# Swapping side chains on a nanobody against an HxlR family regulator

The starting design was a 118-residue nanobody, modelled with all three CDR loops and part of its framework against an HxlR family transcriptional regulator from the Terrabacteria group.

Target sequence: MSHRLEDIRQLPMLENCTITRQILDRVGDKWSVLIIVNLGVESLRFKELQRRSGGISQRMLTQTLRHLERDGLVWRKATPTVPLTVEYGLTKLGESLLQPLASLVEWVNGNRGEIAKARSGYDSDHQDTELAGYPAVE

Starting nanobody: QVQLVESGGGLVQAGGSLRLSCAASGSTSSIQRTGWYRQAPGKERELVAAIYIETGITYYADSVKGRFTISRDNAKNTVYLQMNSLKPEDTAVYYCAALDRETHENYWGQGTQVTVSS

Here is the predicted structure of the unmutated complex.
């Protein structure tokens, strides 16, 4: 059950803080988000999912799918055909993540200009952008 | 098991409209989402539109966005595809498919022909 934030100190009040942190890592991972979105359109076989997720290696896709399956967000169904047919899709829990992700993307889209302005200001103040410990801003 | 029956196909002039219906029967309570697919002769079947039954979240292929509208009537276990501004390239057999969240199986209807004449 989601609720409005009444006190910022209440955010990490879940009994299983480790699970919360790990799921938040998934929403911050570009491959995990892309895979969830593509599977939200329809269930897909590995090669088609890879094709729609341009730039992802087979190794990274395999790792990402294992993490998502372990988290209960993605199901895997192997059908004993020749050759073996393996399909992936969103569980009901995975489906329920689509709206929170959309809300996050909407926040980014609505603030894109302000973020770009902040980046430009920072880059102007730090013209040699390869400072130790700070990533370059494009 | 879920059984799907499509209806509403037919012949229509370019620029015209049709409404397809996909009526589901059987074990319909576990349907997660229903999609409309189409297959033209010699082409692979493609997803046209889909709707999540509980949330109403929709998807549209770029080729139909703005012209087609998917909707649901959960009381009737029916999903509709309103097709407006039809073009000859929309000619295909249209199939509905329902994804069952328990079995992870897609159940398919028999298809309904849509033919758009120029």
């Amino acid at each position: 059950m989601s609720h409005r934030l009444e006190d910022i100190r209440q955010l990490p009040m879940l009994e299983n803080c480790t699970i919360t942190r790990q799921i938040l890592d998934r929403v911050g991972d570009k491959w995990s988000v892309l895979i969830i979105v593509n599977l939200g359109v329809e269930s897909l076989r590995f090669k088609e999912l890879q094709r729609r997720s341009g730039g992802i290696s087979q190794r990274m896709l395999t790792q990402t799918l294992r993490h998502l399956e372990r988290d209960g967000l993605v199901w895997r169904k192997a059908t004993p055909t020749v050759p073996l047919t393996v399909e992936y899709g969103l569980t009901k829990l995975g489906e329920s993540l689509l709206q929170p992700l959309a809300s996050l993307v909407e926040w980014v889209n609505g603030n894109r200009g302000e973020i770009a302005k902040a980046r430009s200001g920072y880059d102007s103040d730090h013209q040699d952008t390869e400072l130790a410990g700070y990533p370059a801003v494009e | 098991q879920v059984q799907l029956v499509e209806s509403g196909g037919g012949l229509v002039q370019a620029g015209g409209s049709l409404r397809l219906s996909c009526a589901a029967s059987g074990s319909t309570s576990s349907i997660q989402r229903t999609g409309w697919y189409r297959q033209a002769p010699g082409k692979e079947r493609e997803l046209v539109a889909a709707i999540y039954i509980e949330t109403g979240i929709t998807y549209y292929a770029d080729s139909v966005k703005g012209r087609f509208t998917i909707s649901r009537d959960n009381a009737k276990n029916t999903v509709y595809l309103q097709m407006n501004s039809l073009k000859p390239e929309d000619t295909a057999v249209y199939y509905c498919a329902a994804l069952d969240r328990e079995t992870h199986e897609n159940y398919w209807g028999q298809g309904t022909q849509v033919t758009v004449s120029s």

Numbering runs sequentially along each chain, without an antibody scheme. Every structure and change in binding described here was computed, not measured.

Nanobody residues Arg33, Tyr37, Leu47, Tyr52 and Tyr59 gathered around the target's Gly40, Val41 and Glu42. Along a target helix, Glu95 took a hydrogen bond from the nanobody's Gln32, while Lys92 lay near its Glu54 and Arg101. In CDR3, His104 and Glu105 reached a target strand carrying Trp75 and Lys77. Each mutant was made from the best design so far, called the baseline, and compared with it.

## Y59R, R101K and N106S

Predicted binding was sharply reduced by Y59R, R101K and N106S, and the mutant had no reliable placement on the target. Tyr59 in CDR2 had rested against target Val41, a nonpolar side chain that probably suits a ring better than a charged arginine. In CDR3, lysine kept a positive charge at a position near target Lys92, and serine replaced a marginal contact.

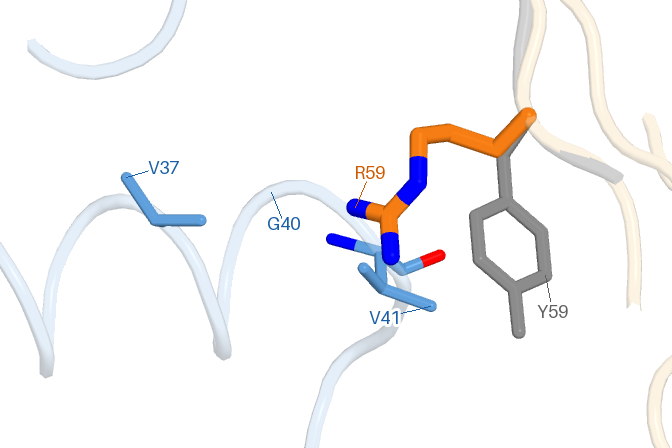
Y59R overlaid on the baseline pose near target Val37, Gly40 and Val41, with the old side chain gray, the new one orange and target residues blue. Only one of the repeated predictions is pictured each time, with dashes for its possible hydrogen bonds; the text follows the consensus of the predictions, so the two can differ.

## R33Y and Y59T

R33Y with Y59T was expected to reduce affinity severely. Arg33 in CDR1 had hydrogen-bonded to the backbone of target Val41 and leaned against Glu42. Tyrosine lacks that flexible, positive reach, and threonine offers Val41 less surface than Tyr59 did. Either could have mattered, but the model was too uncertain to show new contacts.

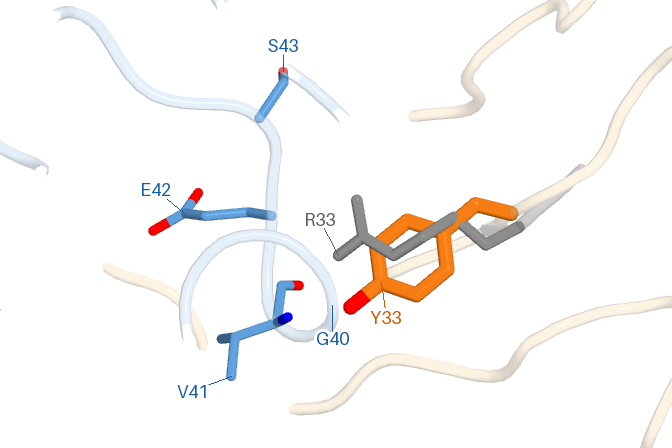
R33Y overlaid on the baseline pose beside target Gly40 through Ser43.

## Y52I and Y59D

Two CDR2 swaps, Y52I and Y59D, were predicted to destabilize the complex greatly, leaving no dependable pose. Tyr52 had done two jobs, hydrogen-bonding to the backbone of target Gly40 and lying against Glu95 and Leu98. An isoleucine side chain cannot hydrogen-bond, and aspartate at 59 would bring a charge to the greasy Val41.

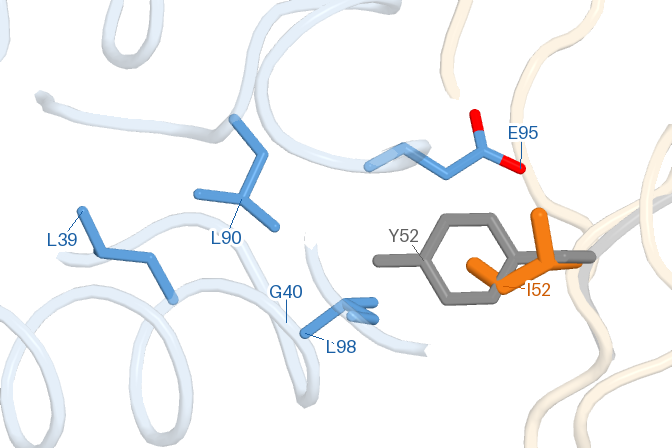
Y52I overlaid on the baseline pose near target Gly40, Glu95 and Leu98.

## R33W and Y59R

With R33W and Y59R, predicted binding fell steeply and the docking became uncertain. Both original side chains had touched target Val41, Arg33 through a backbone hydrogen bond and Tyr59 through packing. A rigid tryptophan and a charged arginine were probably poor substitutes in those respective roles.

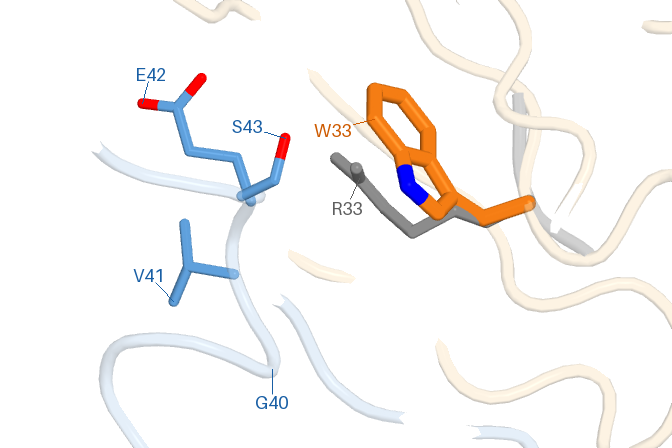
R33W overlaid on the baseline pose beside target Gly40 through Ser43.

## R101S and E105D

The CDR3 pair R101S and E105D was expected to enhance affinity. Arg101 had held its positive charge close to that of target Lys92, and serine still touched the lysine without the repulsion. Asp105, one carbon shorter than glutamate, kept the salt bridge to target Lys77. Relief of the charge conflict is the likelier explanation, though the swaps were not separated. This mutant became the baseline.

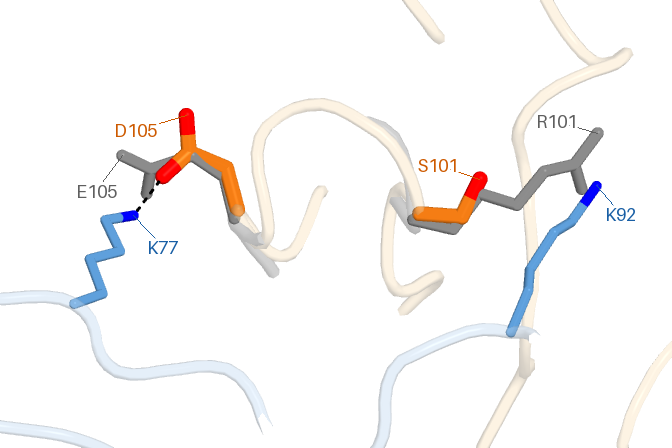
R101S and E105D with target Lys77 and Lys92.

## I57V, Y59I and S101P

Combining I57V, Y59I and S101P was predicted to destabilize the complex severely, and no credible pose emerged. Ile57 in CDR2 had sat against target Leu98, and Tyr59 against Val41. Both replacements were hydrophobic but smaller, so they may have fallen short of their partners. Proline could also have restricted the CDR3 backbone near target Lys92.

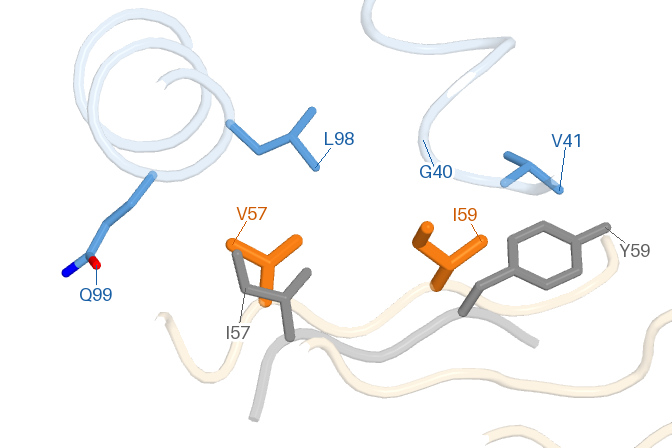
I57V and Y59I with target Gly40, Val41, Leu98 and Gln99.

## E54S and L99N

E54S and L99N left predicted binding essentially unchanged. In this baseline, Glu54 only grazed target Lys92, and Leu99 in CDR3 only brushed Trp75, so there was apparently little to lose. Ser54 made a faint contact with target Glu95, Asn99 found no lasting partner, and nanobody His104 gained a hydrogen bond to Trp75. The swaps were not carried forward.

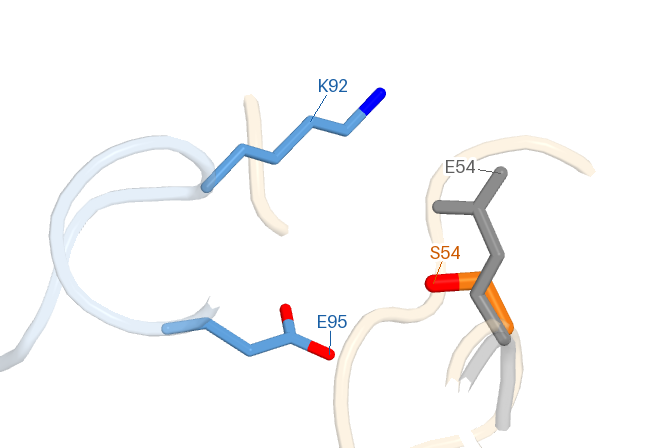
E54S with target Lys92 and Glu95.

## R33E, Y52F and T55R

R33E, Y52F and T55R together were expected to reduce affinity, and the nanobody adopted a different pose. The old side chains had hydrogen-bonded to the target's Val41 backbone, Gly40 backbone and Glu95, respectively. Now Glu33 formed a salt bridge with target Arg76, both it and Phe52 touched Ala78, and Arg55 had no stable contact. Reversing a charge near target Glu42 and removing the tyrosine hydroxyl may have loosened the original hold.

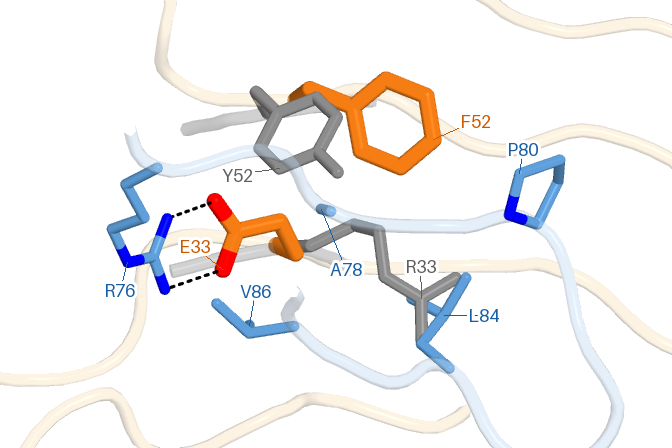
Y52F and R33E, with the old binder superimposed on the mutant, near target Arg76, Ala78, Pro80, Leu84 and Val86.

## R33K and S101G

Predicted binding stayed about level with R33K and S101G. Lysine kept the positive charge and the hydrogen bond to the backbone of target Val41, and added one to Gly40, suggesting that it could stand in for arginine. Gly101 gave up serine's contact with target Lys92, while nanobody Thr55 settled against Glu95. The baseline was retained.

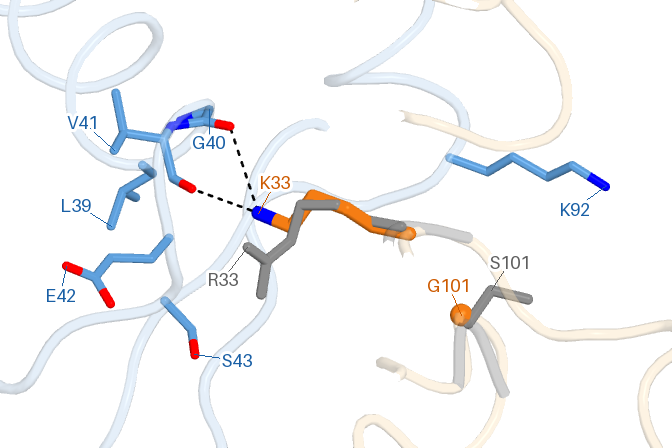
R33K and S101G with target Leu39 through Ser43 and Lys92.

## E54N, I57L and Y59F

Three CDR2 swaps, E54N, I57L and Y59F, were expected to reduce affinity greatly. Leu57 still met target Leu98, Phe59 lay against Val41 and also Gly40, and Asn54 lost only a faint touch on Lys92.

Elsewhere, the hydrogen bonds from nanobody Gln32 to the target's Leu90 backbone and from Thr55 to Glu95 disappeared, as did Leu47's contact with Glu42. Gln32 gained packing against Glu95, and His104 a hydrogen bond to Trp75. Conservative swaps may thus have disturbed the wider fit, although these contacts do not fully explain so large a drop.

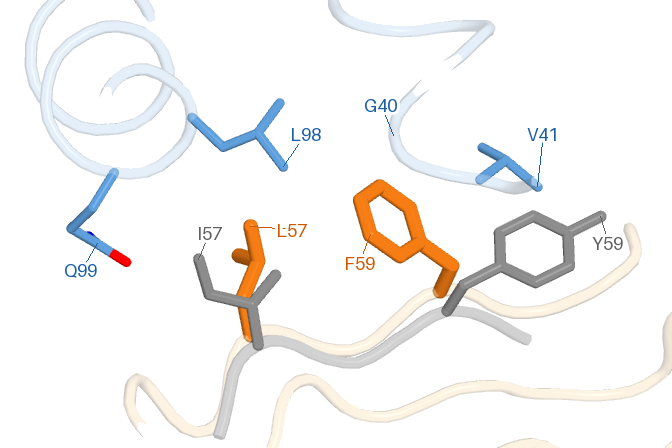
Y59F and I57L with target Gly40, Val41, Leu98 and Gln99.

## T55H, Y59D and S101T

For T55H, Y59D and S101T, predicted binding was heavily reduced, with no trustworthy arrangement of the two proteins. Thr55 in CDR2 had hydrogen-bonded to target Glu95, a geometry that the bulkier histidine might not reproduce. Aspartate again replaced the ring beside target Val41, while threonine added a methyl group near Lys92.

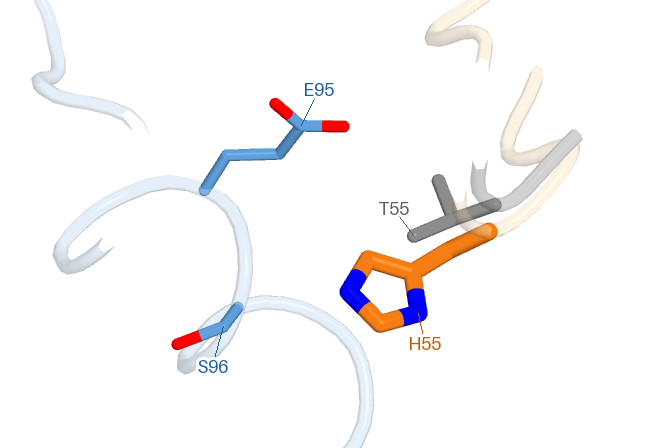
T55H overlaid on the baseline pose near target Glu95 and Ser96.

## E54V, I57D and H104F

The mutant carrying E54V, I57D and H104F was predicted to destabilize the complex markedly, and it could not be placed with confidence. Tyr59 was intact this time. Aspartate at 57 would put a charge against the hydrophobic target Leu98, and phenylalanine would replace His104's smaller, polar ring against Trp75. Glu54 had little contact to give up.

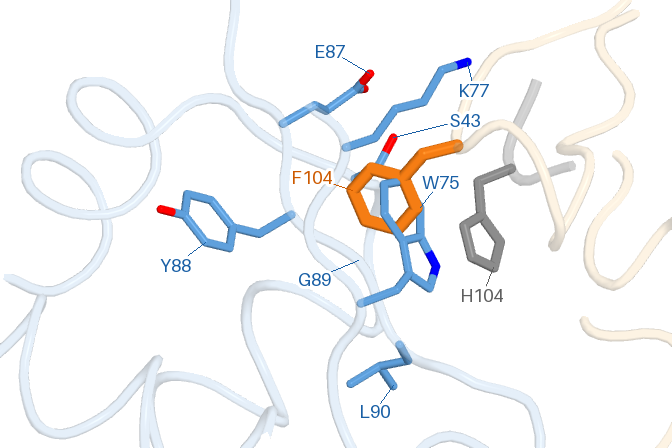
H104F overlaid on the baseline pose near target Ser43, Trp75, Lys77 and Glu87.

## Q32E and H104E

Q32E and H104E were expected to reduce affinity drastically, and the pose was unresolved. Gln32 in CDR1 had hydrogen-bonded to target Glu95 and to the backbone of Leu90 and Thr91. Glutamate has nearly the same shape, but it lacks the amide's donor hydrogens and would probably repel Glu95. The second glutamate removed the ring that had rested on target Trp75.

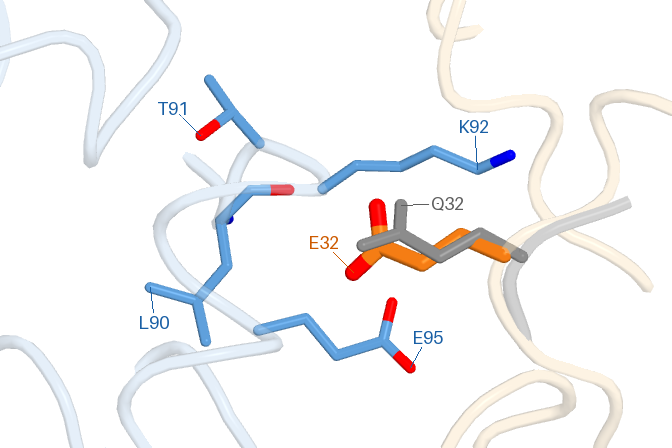
Q32E overlaid on the baseline pose near target Leu90, Thr91, Lys92 and Glu95.

## R33M, Y52N and Y59L

Predicted binding dropped a long way with R33M, Y52N and Y59L, which gave no convincing pose. All three positions had contacted target Gly40 or Val41. Methionine is long and flexible but cannot donate Arg33's hydrogen bond, and asparagine and leucine would probably cover less of the target than the two tyrosines did.

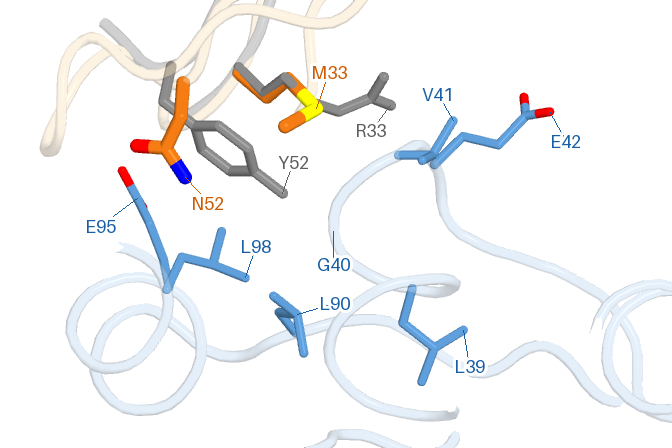
R33M and Y52N overlaid on the baseline pose near target Gly40, Val41, Glu42, Glu95 and Leu98.

## Y59G, L99F and S101W

Y59G, L99F and S101W were predicted to destabilize the complex profoundly. Glycine removed the whole side chain that had covered target Val41, while two large rings entered CDR3 at positions near target Trp75 and Lys92. Lost packing and crowding are both plausible, but the model was too uncertain to distinguish them.

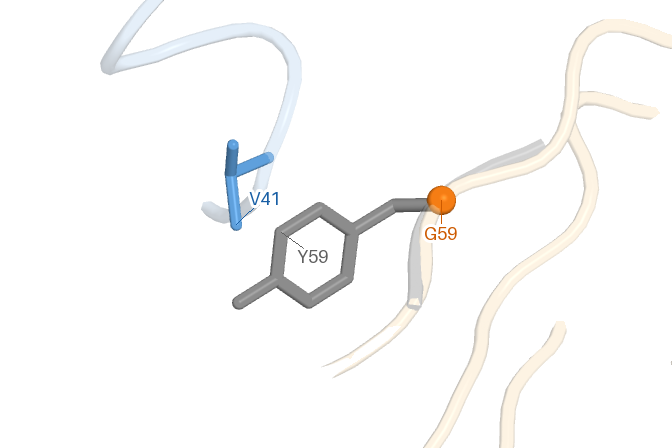
Y59G overlaid on the baseline pose beside target Val41.

## T34V, E102I and N106K

Predicted binding improved with T34V, E102I and N106K. Asn106 in CDR3 had only skimmed target Ser43, whereas the longer, positive lysine hydrogen-bonded to it and formed a salt bridge with Glu87. Positions 34 and 102 had no persistent target contact before or after. Lys106 offers the most direct explanation, though indirect effects of the other swaps cannot be excluded. All three entered the new baseline, in which nanobody Glu54 also formed a salt bridge with target Lys92.

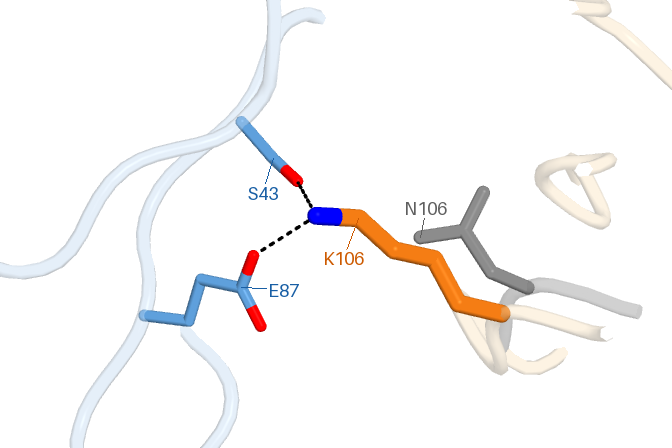
N106K with target Ser43 and Glu87.

## E54L, Y59L and S101I

A large loss of affinity was expected from E54L, Y59L and S101I, and no reliable pose was found. Leucine at 54 could not keep the salt bridge with target Lys92, and isoleucine at 101 put more nonpolar bulk near that same lysine. Target Val41 also lost its aromatic partner again.

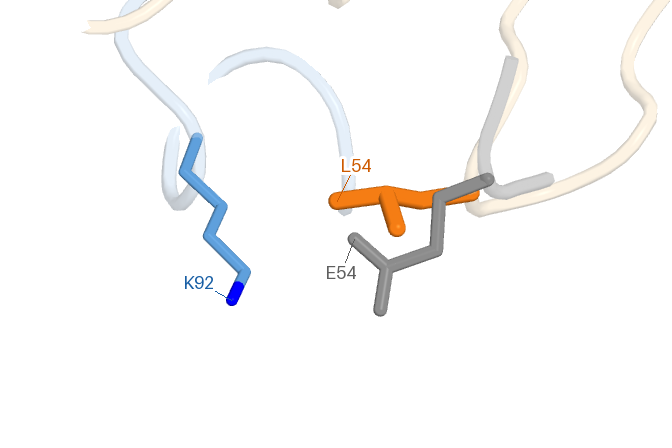
E54L overlaid on the baseline pose beside target Lys92.

## E54D, S101R and I102E

E54D, S101R and I102E were predicted to destabilize the complex. The shorter Asp54 made only slight contact with target Lys92, losing glutamate's salt bridge. Arg101 brought back a positive charge and merely grazed that lysine, while Glu102, like isoleucine, had no steady partner. A poorer charge match around Lys92 may explain the decline, and the baseline stood.

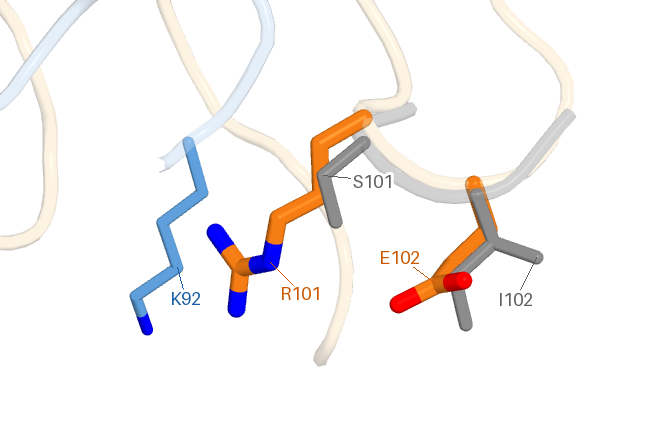
S101R and I102E with target Lys92.

## What the predictions favor against this target

The best design carried T34V, R101S, E102I, E105D and N106K. Its predicted binding was much better than that of the start, with moderate confidence in the modelled interface.

Final nanobody: QVQLVESGGGLVQAGGSLRLSCAASGSTSSIQRVGWYRQAPGKERELVAAIYIETGITYYADSVKGRFTISRDNAKNTVYLQMNSLKPEDTAVYYCAALDSITHDKYWGQGTQVTVSS

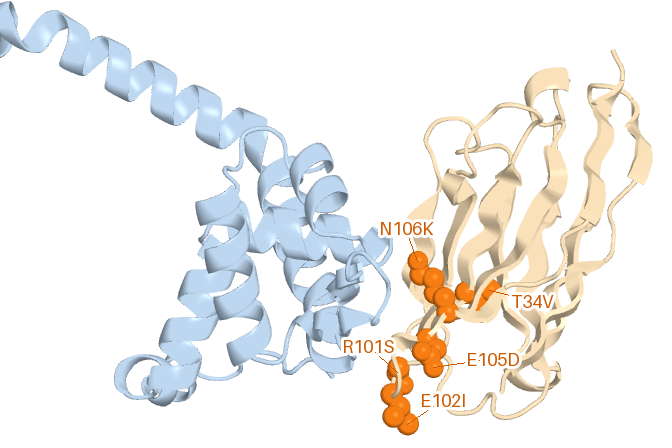
The final complex, with the target pale blue, the nanobody pale orange and side chains that differ from the start as orange spheres.

Around the target's Gly40, Val41 and Glu42, the predictions favor a long, positive hydrogen-bond donor, arginine or lysine, at nanobody position 33, with tyrosines at 52 and 59 and the framework's Tyr37 and Leu47 alongside. Every mutant that replaced Tyr59 had much weaker predicted binding, even with phenylalanine, although that position was never changed alone.

Along the target helix, the models favor neutral donors facing Glu95, supplied by Gln32 and Thr55, and the hydrophobic Ile57 against Leu98. Target Lys92 appears best served by a small, uncharged residue at 101. Glutamate at 54 can bridge to it, though serine was tolerated when that contact was faint. On the target's strands, the favored partners are His104 and Leu99 for Trp75, an acid at 105 for Lys77, and lysine at 106 for Glu87 and the nearby loop residue Ser43.

The predictions argue against a positive charge beside target Lys92, an acid at nanobody position 32 facing Glu95, charges against Val41 or Leu98, and loss of the hydrogen bonds to the Gly40 and Val41 backbone. Because every mutant combined swaps, these preferences remain inferences. Both predicted gains came from mutants that kept the central contacts and improved the charge match along CDR3.